# Designing a nanobody against a ribosomal protein acetyltransferase

The target is [ribosomal protein bS18]-alanine N-acetyltransferase from Cyanophyceae, possibly just one domain of it.

Target sequence: MILRRLTVEDLAAVLALDHLALKGWWSPGQYQEELQKSHTLFVGGEQGATLVSMGAAWLILDETHIVLLAVHPQYRGKGWGRLTLNYLLQTAPPTMRHTTLEVRSQNAIALNLYQSLGFQILGRRPHYYQKPEDDALILWRHQEPTLGGD

Starting nanobody: DVQLVESGGGLVQPGGSLRLSCAYSGSIDGIIIMDWYRQAPGKERELVAGISRGIVTYADSTNYADSVKGRFTISRDSAKNTVYLQMNSLKPEDTAVYYCNALRLRAGRLNDYWGQGTQVTVSS

Here is the predicted structure of the unmutated complex.
Amino acid sequence: MILRRLTVEDLAAVLALDHLALKGWWSPGQYQEELQKSHTLFVGGEQGATLVSMGAAWLILDETHIVLLAVHPQYRGKGWGRLTLNYLLQTAPPTMRHTTLEVRSQNAIALNLYQSLGFQILGRRPHYYQKPEDDALILWRHQEPTLGGD
Amino acid sequence: DVQLVESGGGLVQPGGSLRLSCAYSGSIDGIIIMDWYRQAPGKERELVAGISRGIVTYADSTNYADSVKGRFTISRDSAKNTVYLQMNSLKPEDTAVYYCNALRLRAGRLNDYWGQGTQVTVSS
Repeated sequence: MILRRLTVEDLAAVLALDHLALKGWWSPGQYQEELQKSHTLFVGGEQGATLVSMGAAWLILDETHIVLLAVHPQYRGKGWGRLTLNYLLQTAPPTMRHTTLEVRSQNAIALNLYQSLGFQILGRRPHYYQKPEDDALILWRHQEPTLGGD
Repeated sequence: DVQLVESGGGLVQPGGSLRLSCAYSGSIDGIIIMDWYRQAPGKERELVAGISRGIVTYADSTNYADSVKGRFTISRDSAKNTVYLQMNSLKPEDTAVYYCNALRLRAGRLNDYWGQGTQVTVSS
């Protein structure tokens, strides 16, 4: 089990996972661009030769904006989502003071995970998502840098 | 600051098609949601379609009002900083001013930005 940064050399594996987990969230060209951008943090988890999870964030000043987090359907419920999210947060530059993401309010498993990591609800768009109808929750996490074990 | 410019509105016959464009510029890094709204004369502004930037646990990043499902399609071209609304099988009740909206999150604040709107008229 390996967690690592992804590069453009991983494009084929990323597209395969996108198809399975996200049904084509970004075009192939968008994934290629994001895998090359300096302001995009792109990470993934591997089991054997298989990419089983991925996460991507846009780095904006002191904010980490998580825009993608996916787990291969056959590997769900095995902690890959939490491991990938933690690796993304750990890999972000130490100058990052905030993290944000958007989630369906009815996704209780994901919401419980995020709240356990210190995310709080910043805002809500009522009735935003369809199939099924659901609110979008905007989550915000603050982290102050500290020296040593203070 | 986000600047939003709608275009592509006009007069069209029932059953016709139009494609609206919303070009966005300025401080766009923190945009998390882009929506199309519409407002008919004497009515409240209503959500028509939306597209989110992030996808963490679901297959569908777009949404549509029930009245437009199957007829309208929202899409985004990030290379051109443009969101589109393809409107097919137009009906007189689709007549409205159509507004582009962006929700931006930066520095712990959520802000809505609006375009000036583009008129769509469906009439024989």

Residues are numbered sequentially along each chain, not by an antibody scheme. All structures and binding outcomes here are computed rather than measured.

At the start, the nanobody's CDR2 lies along the target strand carrying Val67 and Leu69, beside Leu22 and Trp25. CDR3 reaches the target's Glu63 and a largely nonpolar patch of Thr100, Leu122, Ile138 and Trp140. CDR1 and CDR3 both meet the target's Arg125.

Each variant makes swaps in the nanobody and is compared with the parent, the best design so far.

## Leu105→Arg + Asp112→Asn

In CDR3, Leu105 packs against the target's Thr100, Leu122 and Trp140, while Asp112 forms a salt bridge with its Arg125.

The modelled interface deteriorates, and no reliable pose emerges. Either swap could be responsible: one brings charge to a greasy patch, and the other neutralizes half of an ion pair.

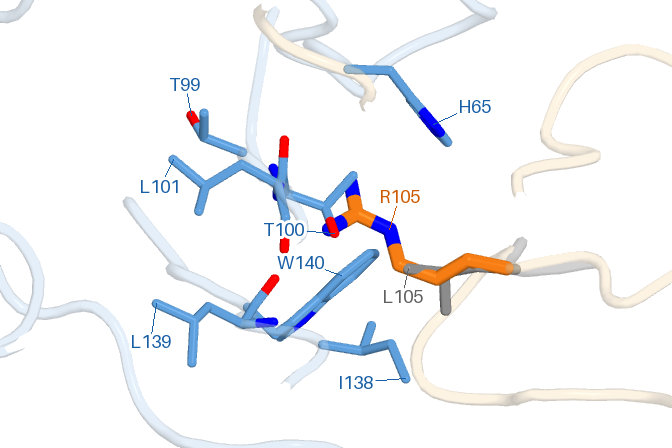
Leu105→Arg near the target's Thr100, Ile138 and Trp140, with the old side chain gray, the new one orange and target residues blue. Here and below, any dashes link polar atoms that lie close in one sampled model; the text goes by what most predictions agree on, which may be fewer bonds.

## Ile55→Met + Asn101→Thr

Ile55 in CDR2 touches the target's Leu22 and Trp25, and its backbone hydrogen-bonds to those of Val67 and Leu69. Asn101 in CDR3 hydrogen-bonds to the target's Arg125.

Predicted affinity is lower, with the binder's placement uncertain. Methionine may be too long beside the paired backbones, or threonine too short to reach the arginine.

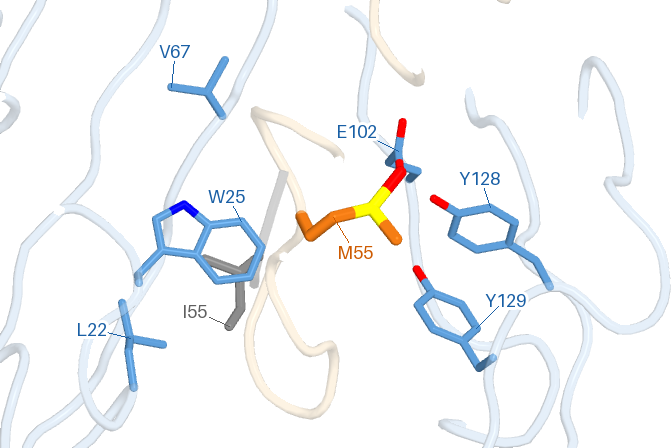
Ile55→Met with the target's Leu22, Trp25 and Val67.

## Arg53→Val + Asp112→Asn

Arg53 in CDR2 lies against the target's Trp58, His65 and Val67, hydrogen-bonding to His65 and pairing with Glu102. Asp112 pairs with the target's Arg125.

The modelled interaction gets much weaker and has no dependable geometry. Losing the charges behind two salt bridges is a likely cause, and valine also lacks arginine's reach.

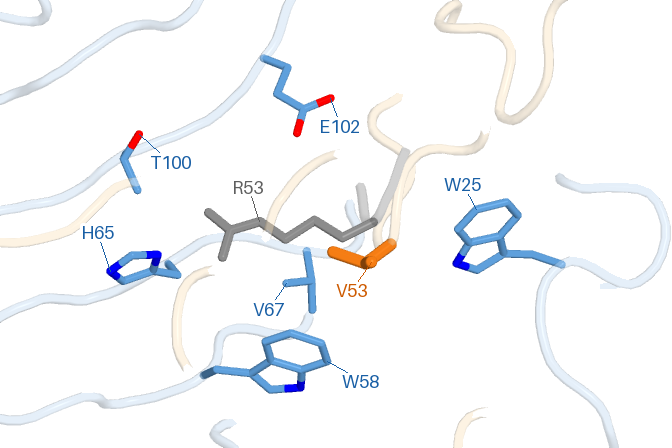
Arg53→Val among the target's Trp58, His65, Val67 and Glu102.

## Ile33→Leu + Asp35→Tyr

These CDR1 residues face the target's Arg125 and Tyr128. Ile33 packs against both, whereas Asp35 only grazes them.

The pair is predicted to be deleterious, and the complex cannot be placed with confidence. Tyrosine is the more drastic change, putting a bulky ring where a small acid faced an arginine.

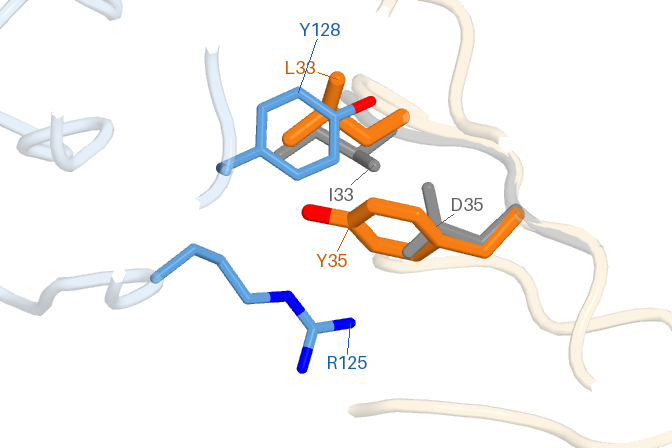
Ile33→Leu + Asp35→Tyr beside the target's Arg125 and Tyr128.

## Ile55→Ala + Thr57→Ser

Ile55 sits against the target's Leu22 and Trp25 at the backbone pairing. Further along CDR2, Thr57 brushes the target's Leu69.

The modelled interface improves, and this variant becomes the parent. Ala55 keeps both the packing and the backbone bonds, while Ser57 hydrogen-bonds to the target's Tyr114. Between them, the binder's Val56 gains contact with the target's Ile66, Val67 and Leu68. Trimming the side chains may let the loop settle against the strand.

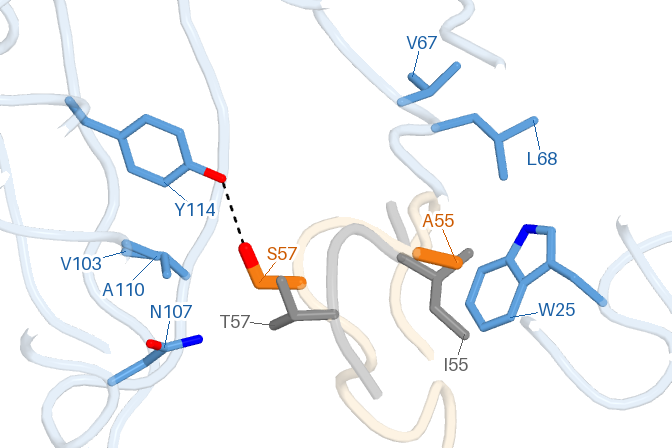
Ile55→Ala + Thr57→Ser near the target's Trp25, Val67, Leu68 and Tyr114.

## Gly50→Gln + Leu103→Phe

Gly50 in CDR2 makes glancing contact with the target's Tyr128, and Leu103 in CDR3 rests on its Arg125.

Predicted affinity is far lower, with no trustworthy pose. Both swaps add bulk, which may crowd this edge of the site.

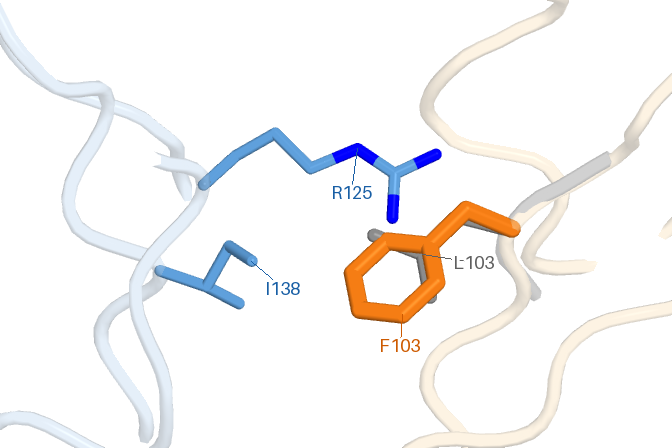
Leu103→Phe next to the target's Arg125 and Ile138.

## Leu103→Asp + Gly108→Val

Leu103 leans on the target's Arg125. Gly108, also in CDR3, lightly touches its Glu63, Leu122 and Trp140.

The modelled interaction gets weaker, and the nanobody docks differently. Asp103 now only skims the target's Trp58, and Val108 its Trp25 and Tyr129. An acid placed near an arginine evidently does not guarantee a salt bridge.

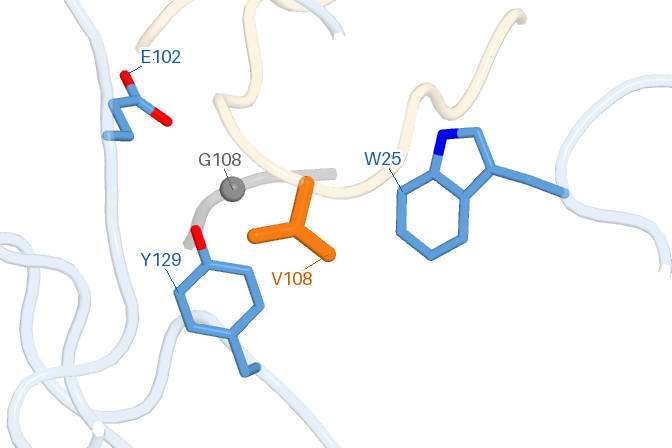
Gly108→Val with the target's Trp25, Glu102 and Tyr129.

## Ile32→Phe + Leu110→Ile

Ile32 in CDR1 contacts the target's Glu102 and Ile138. Leu110 in CDR3 contacts its Leu122 and Ile138.

The modelled interface deteriorates sharply, leaving the pose unresolved. Both replacements are hydrophobic, so shape is the likelier problem: a large ring or a shifted branch may fit poorly around the target's Ile138.

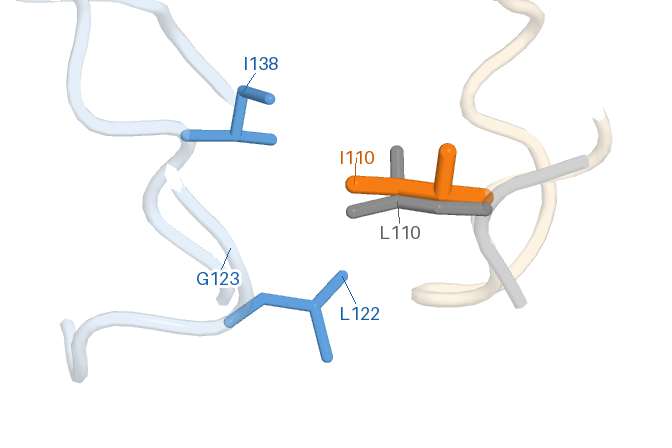
Leu110→Ile beside the target's Leu122, Gly123 and Ile138.

## Ile33→Leu + Gly108→Arg

Ile33 packs against the target's Arg125 and Tyr128, while Gly108 hardly reaches its Glu63, Leu122 and Trp140.

Together the swaps are predicted to be beneficial, and both pass into the new parent. Leu33 keeps the same partners, and Arg108 lies against the target's Leu122 and Trp140, plausibly using its long aliphatic stem as cover.

Elsewhere on the binder, Asp35 gains a hydrogen bond to the target's Tyr128 and Asn63 meets its Tyr129, while Ser52 loses touch with Tyr128. Since Leu33 is tolerated here, Asp35→Tyr probably caused the earlier setback.

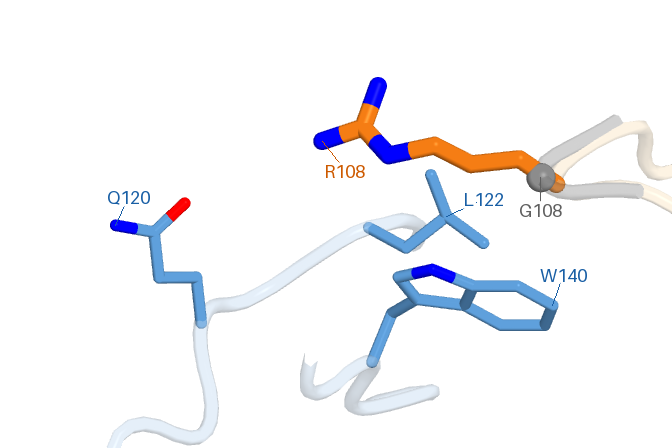
Gly108→Arg with the target's Gln120, Leu122 and Trp140.

## Asp35→Tyr + Leu110→Phe

Asp35 now forms a salt bridge with the target's Arg125, and both touches and hydrogen-bonds to its Tyr128. Leu110 sits on the target's Ile138.

Predicted affinity is much lower, and no convincing pose is found. Tyrosine cannot keep the ion pair, although crowding by Phe110 may contribute too.

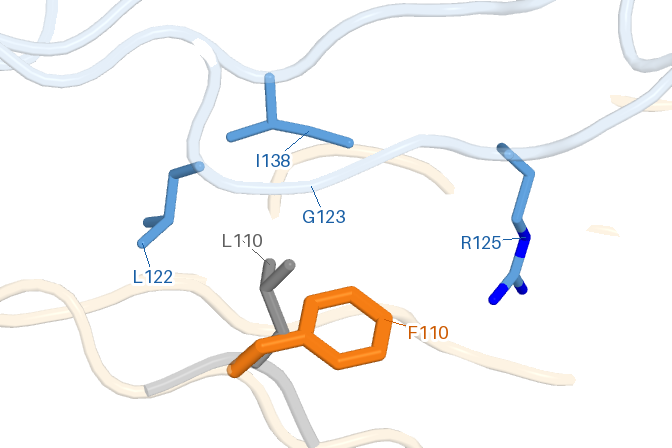
Leu110→Phe near the target's Leu122, Arg125 and Ile138.

## Ser57→Thr + Arg108→Gly

Both swaps restore starting residues. Ser57 hydrogen-bonds to the target's Tyr114, and Arg108 covers its Leu122 and Trp140.

The modelled interaction gets weaker, yet CDR2 gains contacts. Thr57 keeps the bond to the target's Tyr114, adds backbone-mediated bonds to Leu69 and Asn107, and touches Ala110. The binder's Val56 and Tyr58 reach the target's Leu69 and Arg76, respectively. Gly108, however, gives up most of the arginine's packing, a loss that may outweigh those gains.

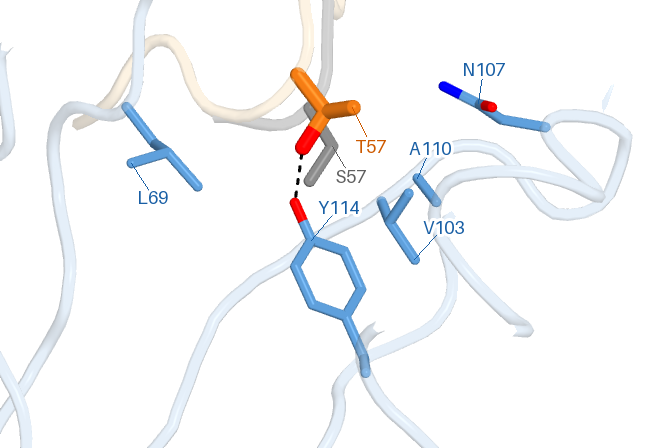
Ser57→Thr among the target's Leu69, Asn107, Ala110 and Tyr114.

## Leu33→Ile + Leu105→Phe

Leu33 contacts the target's Arg125 and Tyr128, and Leu105 nestles among its Thr100, Leu122 and Trp140.

The combination is predicted to be strongly deleterious, with no reliable docking. Earlier parents accommodated Ile33, so suspicion falls on Phe105, whose rigid ring may not fit leucine's space.

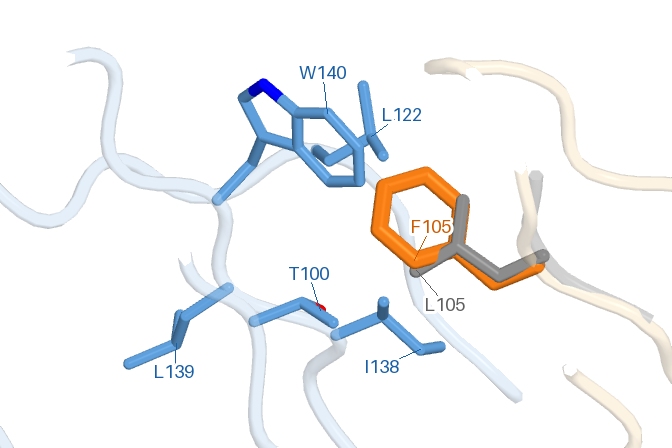
Leu105→Phe beside the target's Thr100, Leu122 and Trp140.

## Leu110→Thr + Asp112→Arg

Leu110 packs against the target's Ile138, and Asp112 pairs with its Arg125.

The modelled interface deteriorates badly, and the pose becomes uncertain. Threonine offers less nonpolar surface, while Arg112 would probably repel the residue that aspartate attracts.

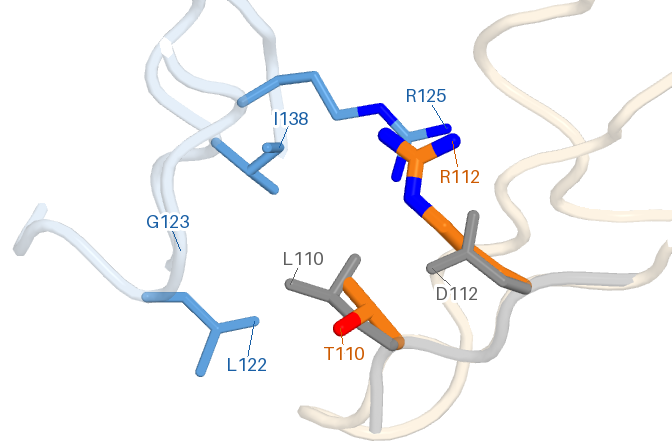
Leu110→Thr + Asp112→Arg near the target's Leu122, Arg125 and Ile138.

## Leu33→Gly + Leu110→Thr

Leu33 rests against the target's Arg125 and Tyr128, and Leu110 against its Ile138.

The modelled interaction gets far weaker, without a credible pose. Stripping hydrophobic packing from two loops at once is a plausible explanation.

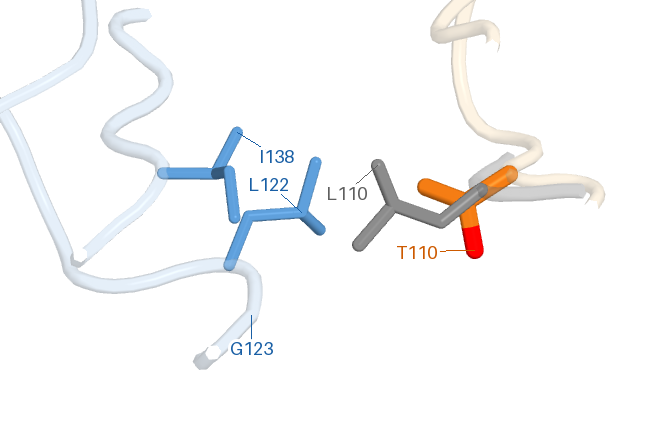
Leu110→Thr with the target's Leu122, Gly123 and Ile138.

## Gly54→Leu + Ser57→Phe

In CDR2, Gly54 just brushes the target's Trp25 and Val67, and Ser57 hydrogen-bonds to its Tyr114.

Predicted affinity is higher, and both swaps are kept. Leu54 packs against the target's Ile66, Val67 and Glu102. Phe57 pairs its backbone with the target's Leu69 and contacts Leu69, Ala70, Val71 and Arg76.

The binder's Tyr58 takes over the bond to the target's Tyr114 and touches its Ala110. The binder's Ile51 trades a bond to the target's Tyr128 for packing on Trp25, while Leu33 and Val56 lose contact with the target's Arg125 and Ile66, respectively. The larger side chains probably fill space left unused along the strand.

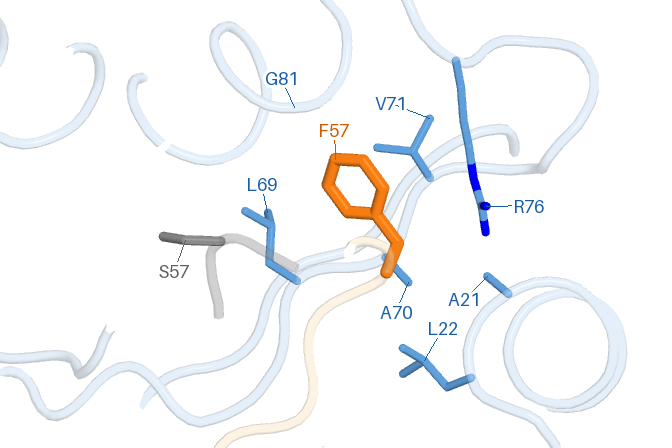
Ser57→Phe among the target's Leu69, Ala70, Val71 and Arg76.

## The resulting design

This last variant is the best overall. It carries Ile33→Leu + Gly54→Leu + Ile55→Ala + Thr57→Phe + Gly108→Arg relative to the start, and its confidently modelled interface is far better.

Final nanobody: DVQLVESGGGLVQPGGSLRLSCAYSGSIDGIILMDWYRQAPGKERELVAGISRLAVFYADSTNYADSVKGRFTISRDSAKNTVYLQMNSLKPEDTAVYYCNALRLRARRLNDYWGQGTQVTVSS

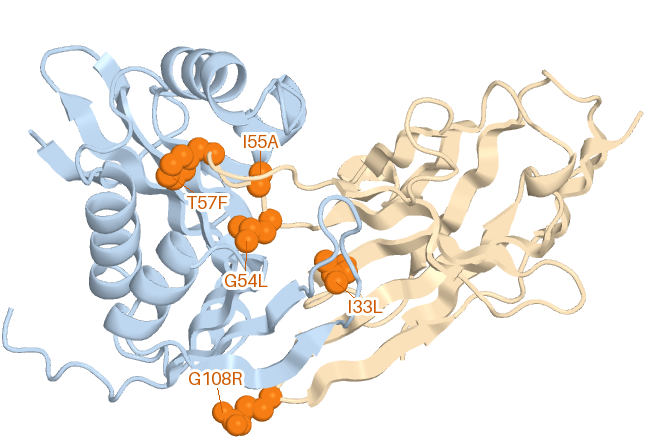
The whole final complex, with the target pale blue, the binder pale orange and side chains that differ from the start as orange spheres.

## What this target wants

Because swaps came in pairs, preferences at single positions remain inferences.

Along the target's Val67–Leu69 strand, the predictions favor CDR2 backbone pairing, with a small residue at binder position 55 and larger hydrophobic ones at 54 and 57. On the target's Leu122, Ile138 and Trp140 patch, they favor keeping the binder's Ile32, Leu105 and Leu110, with a long side chain such as arginine at 108.

They also favor complementary charges. The binder's Arg53 and Arg106 meet the target's Glu102 and Glu63, respectively, while its Asp35 and Asp112 pair with the target's Arg125. The binder's Asn101 and Leu103 support that same arginine, and an aliphatic residue at 33 covers the target's Tyr128.

The predictions argue against removing or reversing charge at binder positions 35, 53 and 112, shrinking the side chains at 33 and 110, or placing aromatic rings at 32, 35, 103, 105 and 110. Added bulk is favored where the starting side chain scarcely reaches the target, and even there only at some positions.